Reviewing an antibody Fv against the Ktedonobacter phosphopantetheine-binding protein

The target is a phosphopantetheine-binding protein from Ktedonobacter, possibly one domain of it: MAKDSGQATVSSRVYEILRPYAEGIALTPETHLSDDLNIDSIELVEVGVALEKEFSNKRFTITGLKSCPTVQDLVKLVEQTVAAEQVQSV
The starting binder is an antibody Fv with a heavy chain (HC) and a light chain (LC), each numbered straight along the sequence shown: VH: QVQLVQSGGGLVQPGGSLRVSCAASGFTSDASITDWVRQAPGKGFEWVGRSISESGDVTTEYAASVRGRFTISRHTSEDLLYLELNTVKTEDTAVYFCARWDFYYDDSTGRVKISQIWGQGTMVTVSS VL: DIQMTQSPSSVSASVGDRVIITCRASQGIGKSLAWYQQKPGRAPRLLIYDASTLHSGVPSRFSGRGSGTEFTLTINSLQPEDFATYYCQQRLGLPVTFGGGTKVEIK
Every structure and outcome below is a model's computed view of the interface; none was measured at the bench.

1. The first candidate is HC Thr59→Gln + LC Lys31→Thr. Thr59, in CDR-H2, makes only slight contact with the target's Thr63. Lys31, in CDR-L1, lies loosely near target Glu23 and Asn38. Variant HC Thr59→Gln + LC Lys31→Thr, scored against the target: no predicted change in affinity. The starting design remains the incumbent. Gln59 now reaches target Ile62 and hydrogen-bonds to Thr63 and Lys66, while Thr31 has no lasting contact. Elsewhere, HC Asp57 gains a hydrogen bond to target Thr63, and LC Leu92 settles against Asn38. A likely reason for the flat result is that new polar contacts replace hydrogen bonds to water, so the net benefit is small.

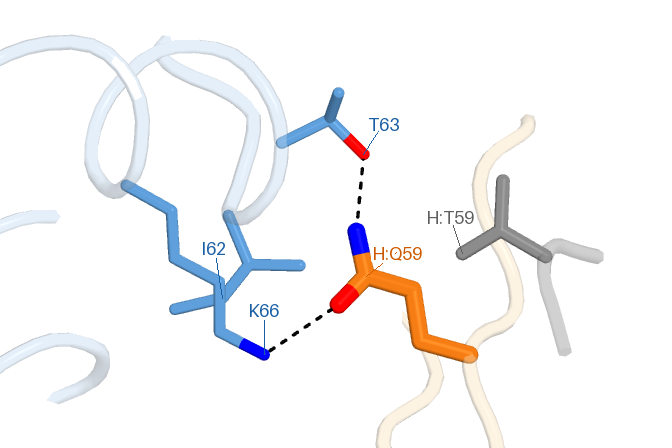
HC Thr59→Gln beside target Ile62, Thr63 and Lys66, with the old side chain in gray, the new one in orange and the target's residues in blue. These views use one predicted model apiece and draw its polar contacts as dashes; the discussion ignores those that don't recur across predictions.

2. Next comes HC Asp30→Ser, in CDR-H1. Asp30 sits near target Glu52, so two negative charges face each other. With HC Asp30→Ser in place, the binder is predicted to bind the target as before, and the incumbent is kept. Ser30 has only a glancing contact with Glu52, and LC Leu92 again comes to rest on target Asn38. Removing the like charge might be expected to help. That it doesn't suggests the repulsion costs little at this spot.

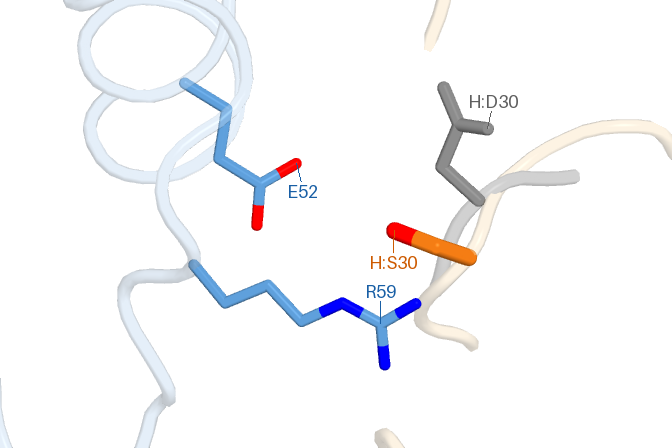
HC Asp30→Ser, shown with target Glu52 and Arg59.

3. This candidate is LC Gly30→Tyr, in CDR-L1. Glycine has no side chain to offer, and Gly30 merely skims target Asn38. The LC Gly30→Tyr variant's predicted affinity for the target is maintained, so the incumbent is unchanged. Tyr30 does lie against Asn38, a real contact where there was almost none. The probable limit is the partner: a single small, polar side chain gives an aromatic ring little hydrophobic surface to cover.

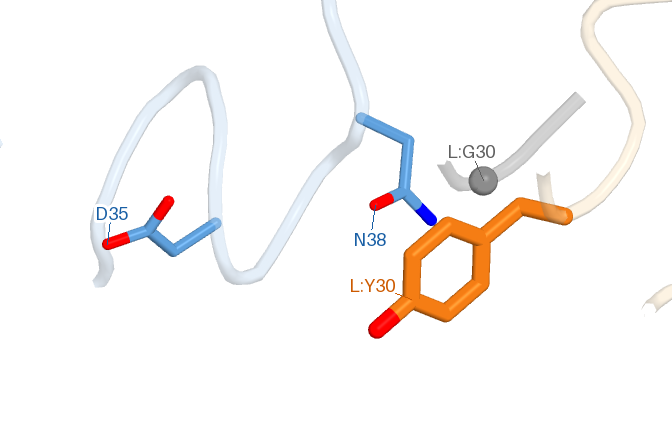
LC Gly30→Tyr, shown with target Asp35 and Asn38.

4. The next candidate, LC Ala51→Arg + Gly93→Met, changes CDR-L2 and CDR-L3. Neither Ala51 nor Gly93 has a steady contact with the target. Here's what LC Ala51→Arg + Gly93→Met does to this binder: it raises predicted affinity. The pair is carried forward as the new incumbent. Arg51 forms a salt bridge with target Glu23, and the unmutated LC Lys31 now forms one with Glu43. Met93 still touches nothing steadily. Positive charge facing acidic target residues is a reasonable explanation, but the two mutations came together, so neither can be given the credit.

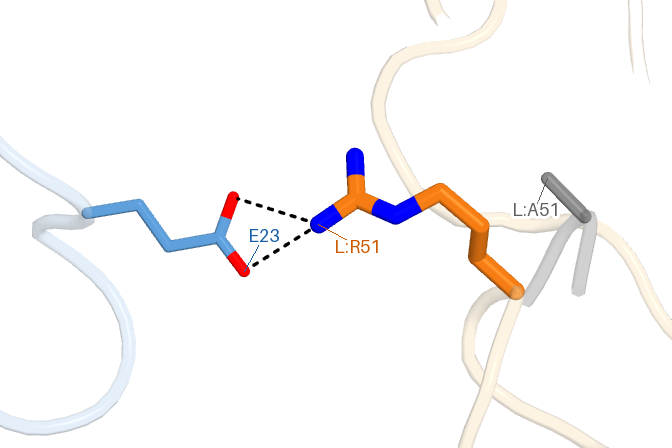
LC Ala51→Arg, shown with target Glu23.

5. HC Glu54→Gln is a single mutation in CDR-H2. The side chain of Glu54 lies against target Thr61 and Ile62 and hydrogen-bonds to the backbone of Ile62. If the binder undergoes HC Glu54→Gln, its complex with the target is predicted to form more readily, and this variant becomes the incumbent. Gln54 hydrogen-bonds to the backbone of both Phe60 and Ile62 and still rests on Thr61. Its neighbors gain too: HC Ser55 hydrogen-bonds to target Glu52 and, through its own backbone, to Arg59, while HC Asp57 now packs against Thr61. Gln is nearly the same size as Glu but uncharged, so it probably keeps the polar contacts without the cost of burying a negative charge.

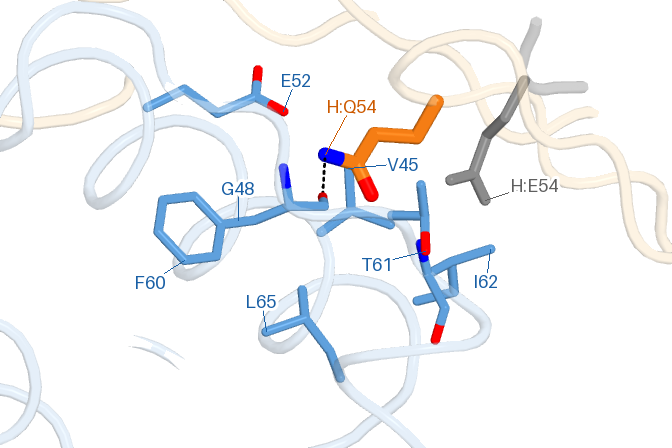
HC Glu54→Gln, with the old binder laid onto the new pose, near target Val45, Gly48, Glu52, Phe60, Thr61, Ile62 and Leu65.

6. HC Ser55→Gly + Phe103→Asp touches two loops. In CDR-H2, Ser55 holds the hydrogen bonds to target Glu52 and Arg59 just described and also packs on Thr61. In CDR-H3, Phe103 covers target Ile42, Val45 and Glu46. As for HC Ser55→Gly + Phe103→Asp, the binder is predicted to end up binding far worse, and the incumbent stands. Gly55 keeps only weak contact with its old partners, and Asp103 sits near Glu46, negative against negative. Swapping a large hydrophobic ring for an acid beside another acid is a likely cause, though the loss of Ser55's side chain may share the blame.

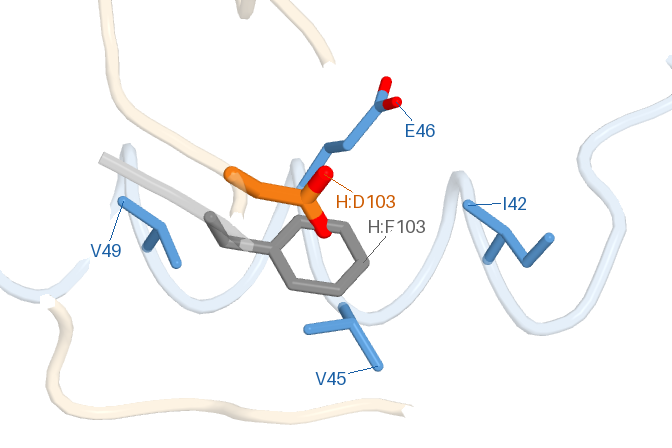
HC Phe103→Asp, shown with target Ile42, Val45, Glu46 and Val49.

7. HC Ile52→Leu + LC Arg91→Trp follows. Ile52, in CDR-H2, packs on target Ile62. Arg91, in CDR-L3, forms a salt bridge with Asp40 and also lies against Asp40 and Ile42. Variant HC Ile52→Leu + LC Arg91→Trp, scored against the target: a large predicted loss in affinity. The incumbent stays. Leu52 still covers Ile62. Trp91 keeps touching Asp40 and Ile42 and hydrogen-bonds to Asp40, but the salt bridge is gone, as is HC Asp57's hydrogen bond to the backbone of target Thr63. Losing the positive charge opposite Asp40 may contribute, but the pair leaves each mutation's share unknown.

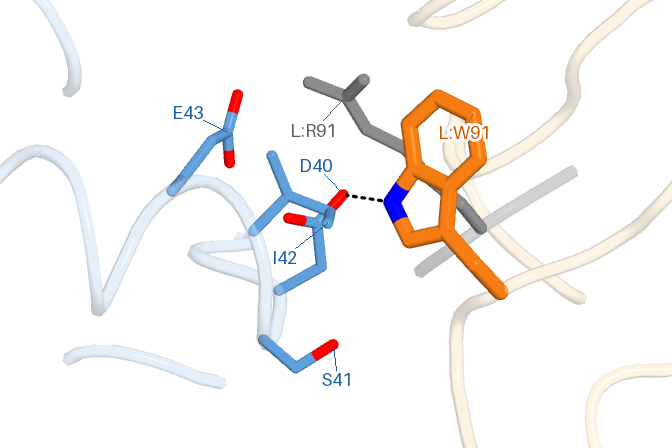
LC Arg91→Trp, shown with target Asp40, Ser41, Ile42 and Glu43.

8. This candidate is HC Tyr105→Phe + LC Arg51→Glu. Tyr105, in CDR-H3, packs on target Lys53, and Arg51 holds its salt bridge with Glu23. With HC Tyr105→Phe + LC Arg51→Glu in place, the binder is predicted to bind the target as before, so nothing is carried forward. Phe105 covers Lys53 just as Tyr105 did. Glu51 makes no steady contact, and LC Lys31 loses its salt bridge with target Glu43. Meanwhile HC Asp107 gains one with Lys53, which may offset part of what the light chain gives up.

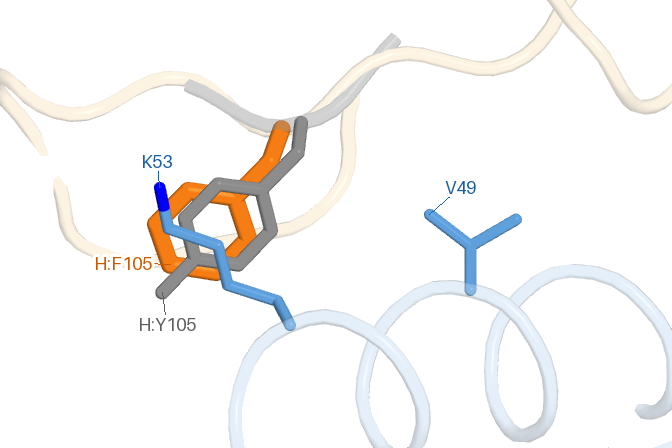
HC Tyr105→Phe, shown with target Val49 and Lys53.

9. HC Ser55→Leu + Val112→Ile returns to Ser55, with its hydrogen bonds to target Glu52 and Arg59 and its packing on Thr61. Val112, in CDR-H3, packs on Glu46, Val49 and Ala50. The HC Ser55→Leu + Val112→Ile variant's predicted affinity for the target decreases, and the incumbent remains. Ile112 keeps all of Val112's contacts. Leu55 packs on Glu52 but makes neither of the old hydrogen bonds, and LC Arg91 loses its contacts with Asp40, salt bridge included. A hydrophobic side chain cannot hydrogen-bond to an acid, which makes Leu55 the likelier culprit, though the pair doesn't prove it.

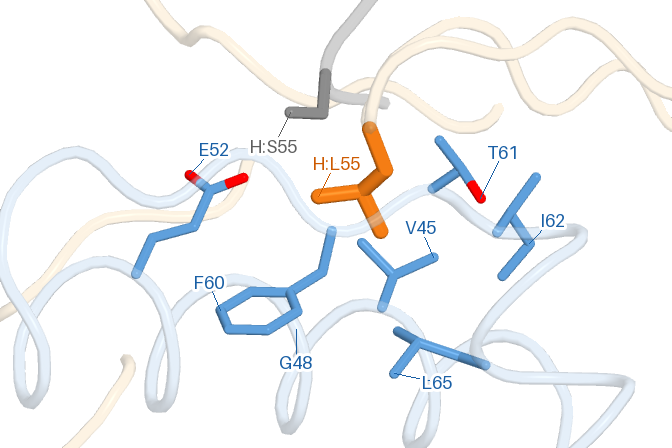
HC Ser55→Leu, shown with target Val45, Gly48, Glu52, Phe60, Thr61, Ile62 and Leu65.

10. LC Ser32→Gly is a single mutation in CDR-L1. Ser32 hydrogen-bonds to target Asp40. Here's what LC Ser32→Gly does to this binder: it keeps predicted affinity unchanged. The incumbent stays in place. Gly32 has no side chain and no steady contact, so the hydrogen bond disappears without a visible penalty. Water can probably satisfy Asp40 about as well.

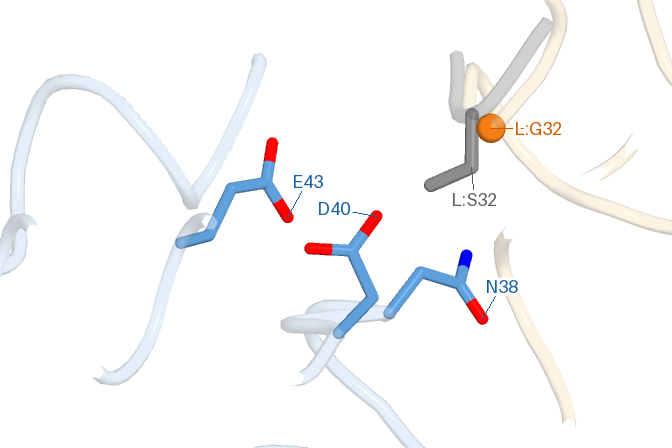
LC Ser32→Gly, shown with target Asn38, Asp40 and Glu43.

11. LC Gly30→Asn revisits the CDR-L1 glycine that only grazes target Asn38. If the binder undergoes LC Gly30→Asn, its complex with the target is predicted to form as readily as before, and the incumbent is retained. Asn30 now packs on Asn38, while LC Arg51 loses its salt bridge with Glu23. As with Tyr at this position, contact with one small polar residue seems to add little. The result also hints that the Arg51 salt bridge is worth less than it looks.

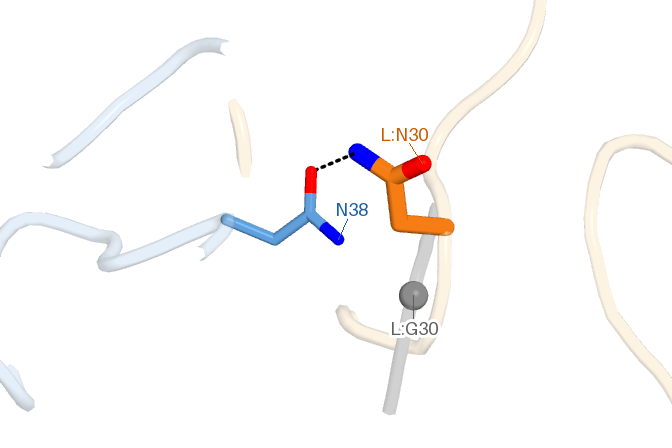
LC Gly30→Asn, shown with target Asn38.

12. HC Tyr105→Val, in CDR-H3, tests the residue that covers target Lys53. As for HC Tyr105→Val, the binder is predicted to end up binding about as well as before, and the incumbent holds. Val105 still packs on Lys53 despite being smaller and having no ring. The likely reading is that any modest hydrophobic side chain can cover this lysine, with neither aromaticity nor a hydroxyl required.

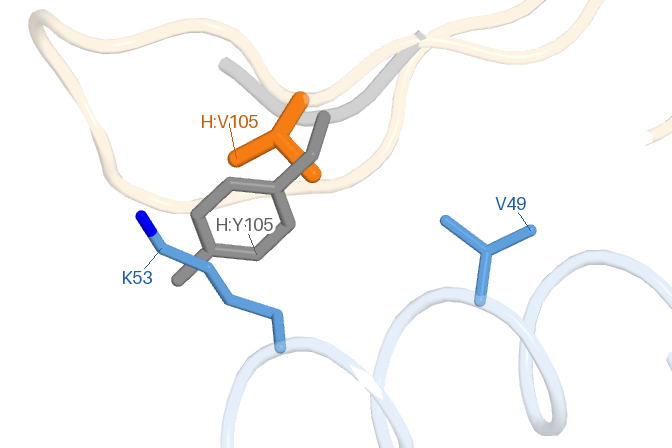
HC Tyr105→Val, shown with target Val49 and Lys53.

13. HC Ile52→Leu + Gly56→Ser places both mutations in CDR-H2. Ile52 packs on target Ile62, and Gly56 makes slight contact with Arg59. Variant HC Ile52→Leu + Gly56→Ser, scored against the target: a predicted loss in affinity. The incumbent is kept. Leu52 packs on Val45 as well as Ile62, and Ser56 hydrogen-bonds to Arg59, but the backbone hydrogen bond from HC Ser55 to Arg59 is lost. Counted up, these contacts don't explain the drop. Leu and Ile are equal in size but branch differently, so a poorer fit is possible, and the added side chain at 56 is an equal suspect.

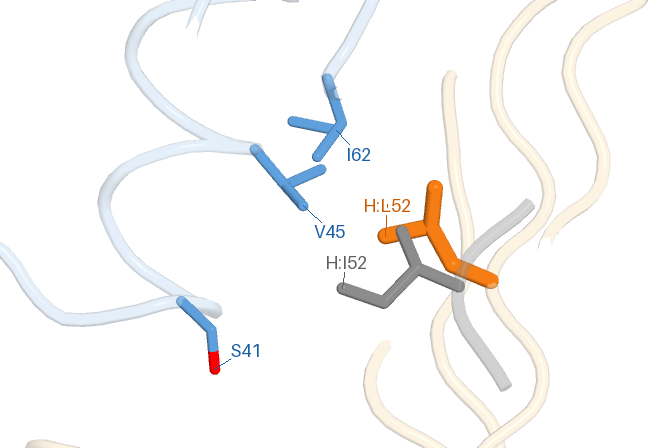
HC Ile52→Leu, shown with target Ser41, Val45 and Ile62.

14. HC Trp101→Tyr, in CDR-H3, changes a residue that packs on target Ile42. With HC Trp101→Tyr in place, the binder is predicted to bind the target as before, and the incumbent is unchanged. Tyr101 still covers Ile42, though LC Arg91 loses both its packing and its salt bridge with Asp40. A smaller aromatic ring apparently gives Ile42 enough hydrophobic cover.

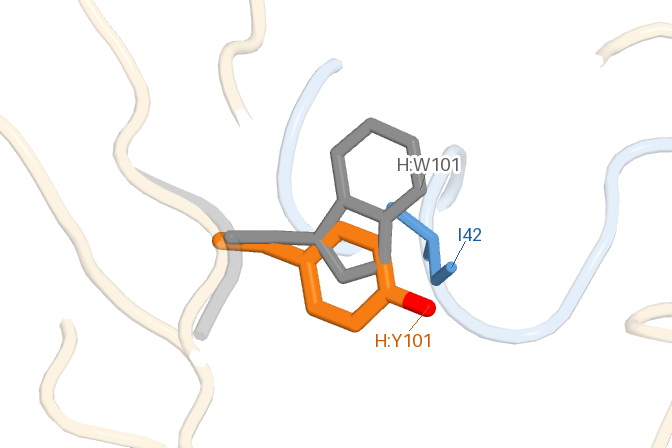
HC Trp101→Tyr, shown with target Ile42.

15. HC Ala31→Leu + LC Leu92→Phe enlarges one residue on each chain. Ala31, in CDR-H1, lies lightly near target Val45 and Val49, and Leu92, in CDR-L3, packs on Asn38. The HC Ala31→Leu + LC Leu92→Phe variant's predicted affinity for the target decreases sharply, so the incumbent stays. Leu31 now packs on Val45, and Phe92 keeps Asn38. But HC Ser55 loses its hydrogen bonds to Glu52 and Arg59, and HC Asp57 no longer packs on Thr61. The added bulk may shift the binder enough to break these CDR-H2 contacts, though which mutation does so is unresolved.

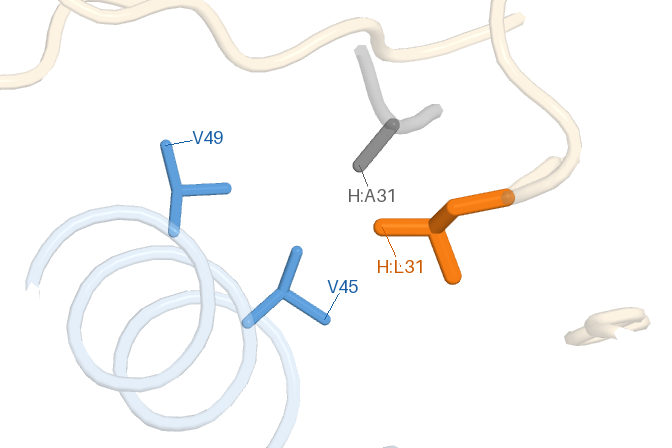
HC Ala31→Leu, shown with target Val45 and Val49.

16. HC Tyr105→Glu + Ile114→Leu changes two CDR-H3 residues: Tyr105, on target Lys53, and Ile114, which packs on Glu46. Here's what HC Tyr105→Glu + Ile114→Leu does to this binder: it lowers predicted affinity. The incumbent is retained. Glu105 packs on Lys53 and forms a salt bridge with it, and LC Arg91 gains one with Glu43. Leu114 moves to Ile42, HC Phe103 leaves Ile42 for Val49, and HC Ser55 trades its backbone hydrogen bond to Arg59 for packing. The new salt bridges evidently don't make up for the rest; the rearranged hydrophobic contacts may be why, but the pair can't be separated.

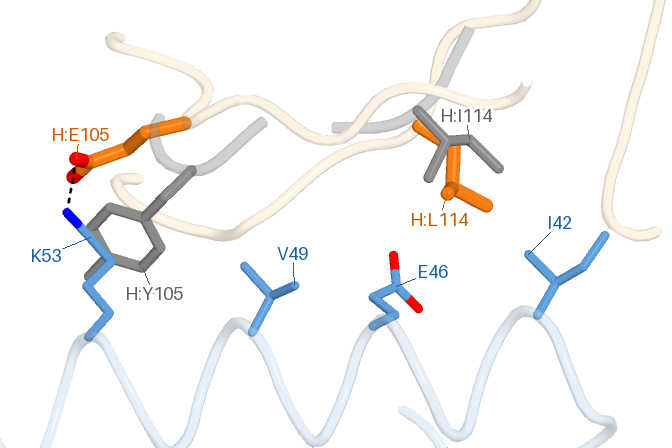
HC Tyr105→Glu and Ile114→Leu, shown with target Ile42, Glu46, Val49 and Lys53.

The best design overall is therefore the incumbent from the fifth candidate, carrying LC Ala51→Arg, LC Gly93→Met and HC Glu54→Gln. It is predicted to bind far better than the starting design, and the model has moderate confidence in its interface: VH: QVQLVQSGGGLVQPGGSLRVSCAASGFTSDASITDWVRQAPGKGFEWVGRSISQSGDVTTEYAASVRGRFTISRHTSEDLLYLELNTVKTEDTAVYFCARWDFYYDDSTGRVKISQIWGQGTMVTVSS VL: DIQMTQSPSSVSASVGDRVIITCRASQGIGKSLAWYQQKPGRAPRLLIYDRSTLHSGVPSRFSGRGSGTEFTLTINSLQPEDFATYYCQQRLMLPVTFGGGTKVEIK

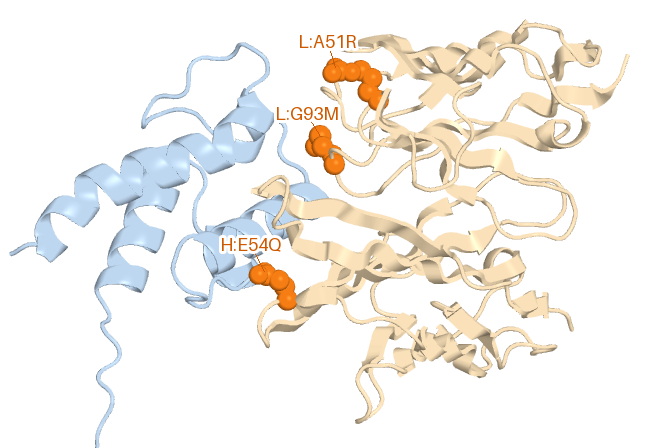
The whole final complex, with the target in pale blue, the binder in pale orange and the side chains that differ from the start as orange spheres.

For this target, the predictions favor a heavy chain that carries the core of the interface. The clearest lesson is at HC 54, where a neutral, polar Gln reaching the backbone of target Phe60 and Ile62 is preferred to a charged Glu. Beside it, Ser55 looks worth keeping for its bonds to Glu52 and Arg59: both Gly and Leu there came with losses, though never alone. Ile52 is likewise the safer choice over Leu against Ile62, with the same doubt.

In CDR-H3, the predictions favor hydrophobic cover over target Ile42, Val45 and Val49. An aromatic residue at 103 appears important, and an acid there, near Glu46, is best avoided. Position 101 accepts Trp or Tyr. Position 105 accepts Tyr, Phe or Val over Lys53, while Glu appeared only in a weaker pair, despite its salt bridge.

The light chain faces acidic residues: Glu23, Asp40 and Glu43. Positive charge suits them in principle, and Arg91 is best kept, since Trp came with a large loss in a pair. Yet single salt bridges here look expendable, and the benefit of Arg51 and Met93 is known only for the two together. LC positions 30 and 32 tolerate change but offer little gain. Finally, be wary of adding bulk at HC 31 or LC 92: enlarging both together went with a large predicted loss and broken contacts in CDR-H2.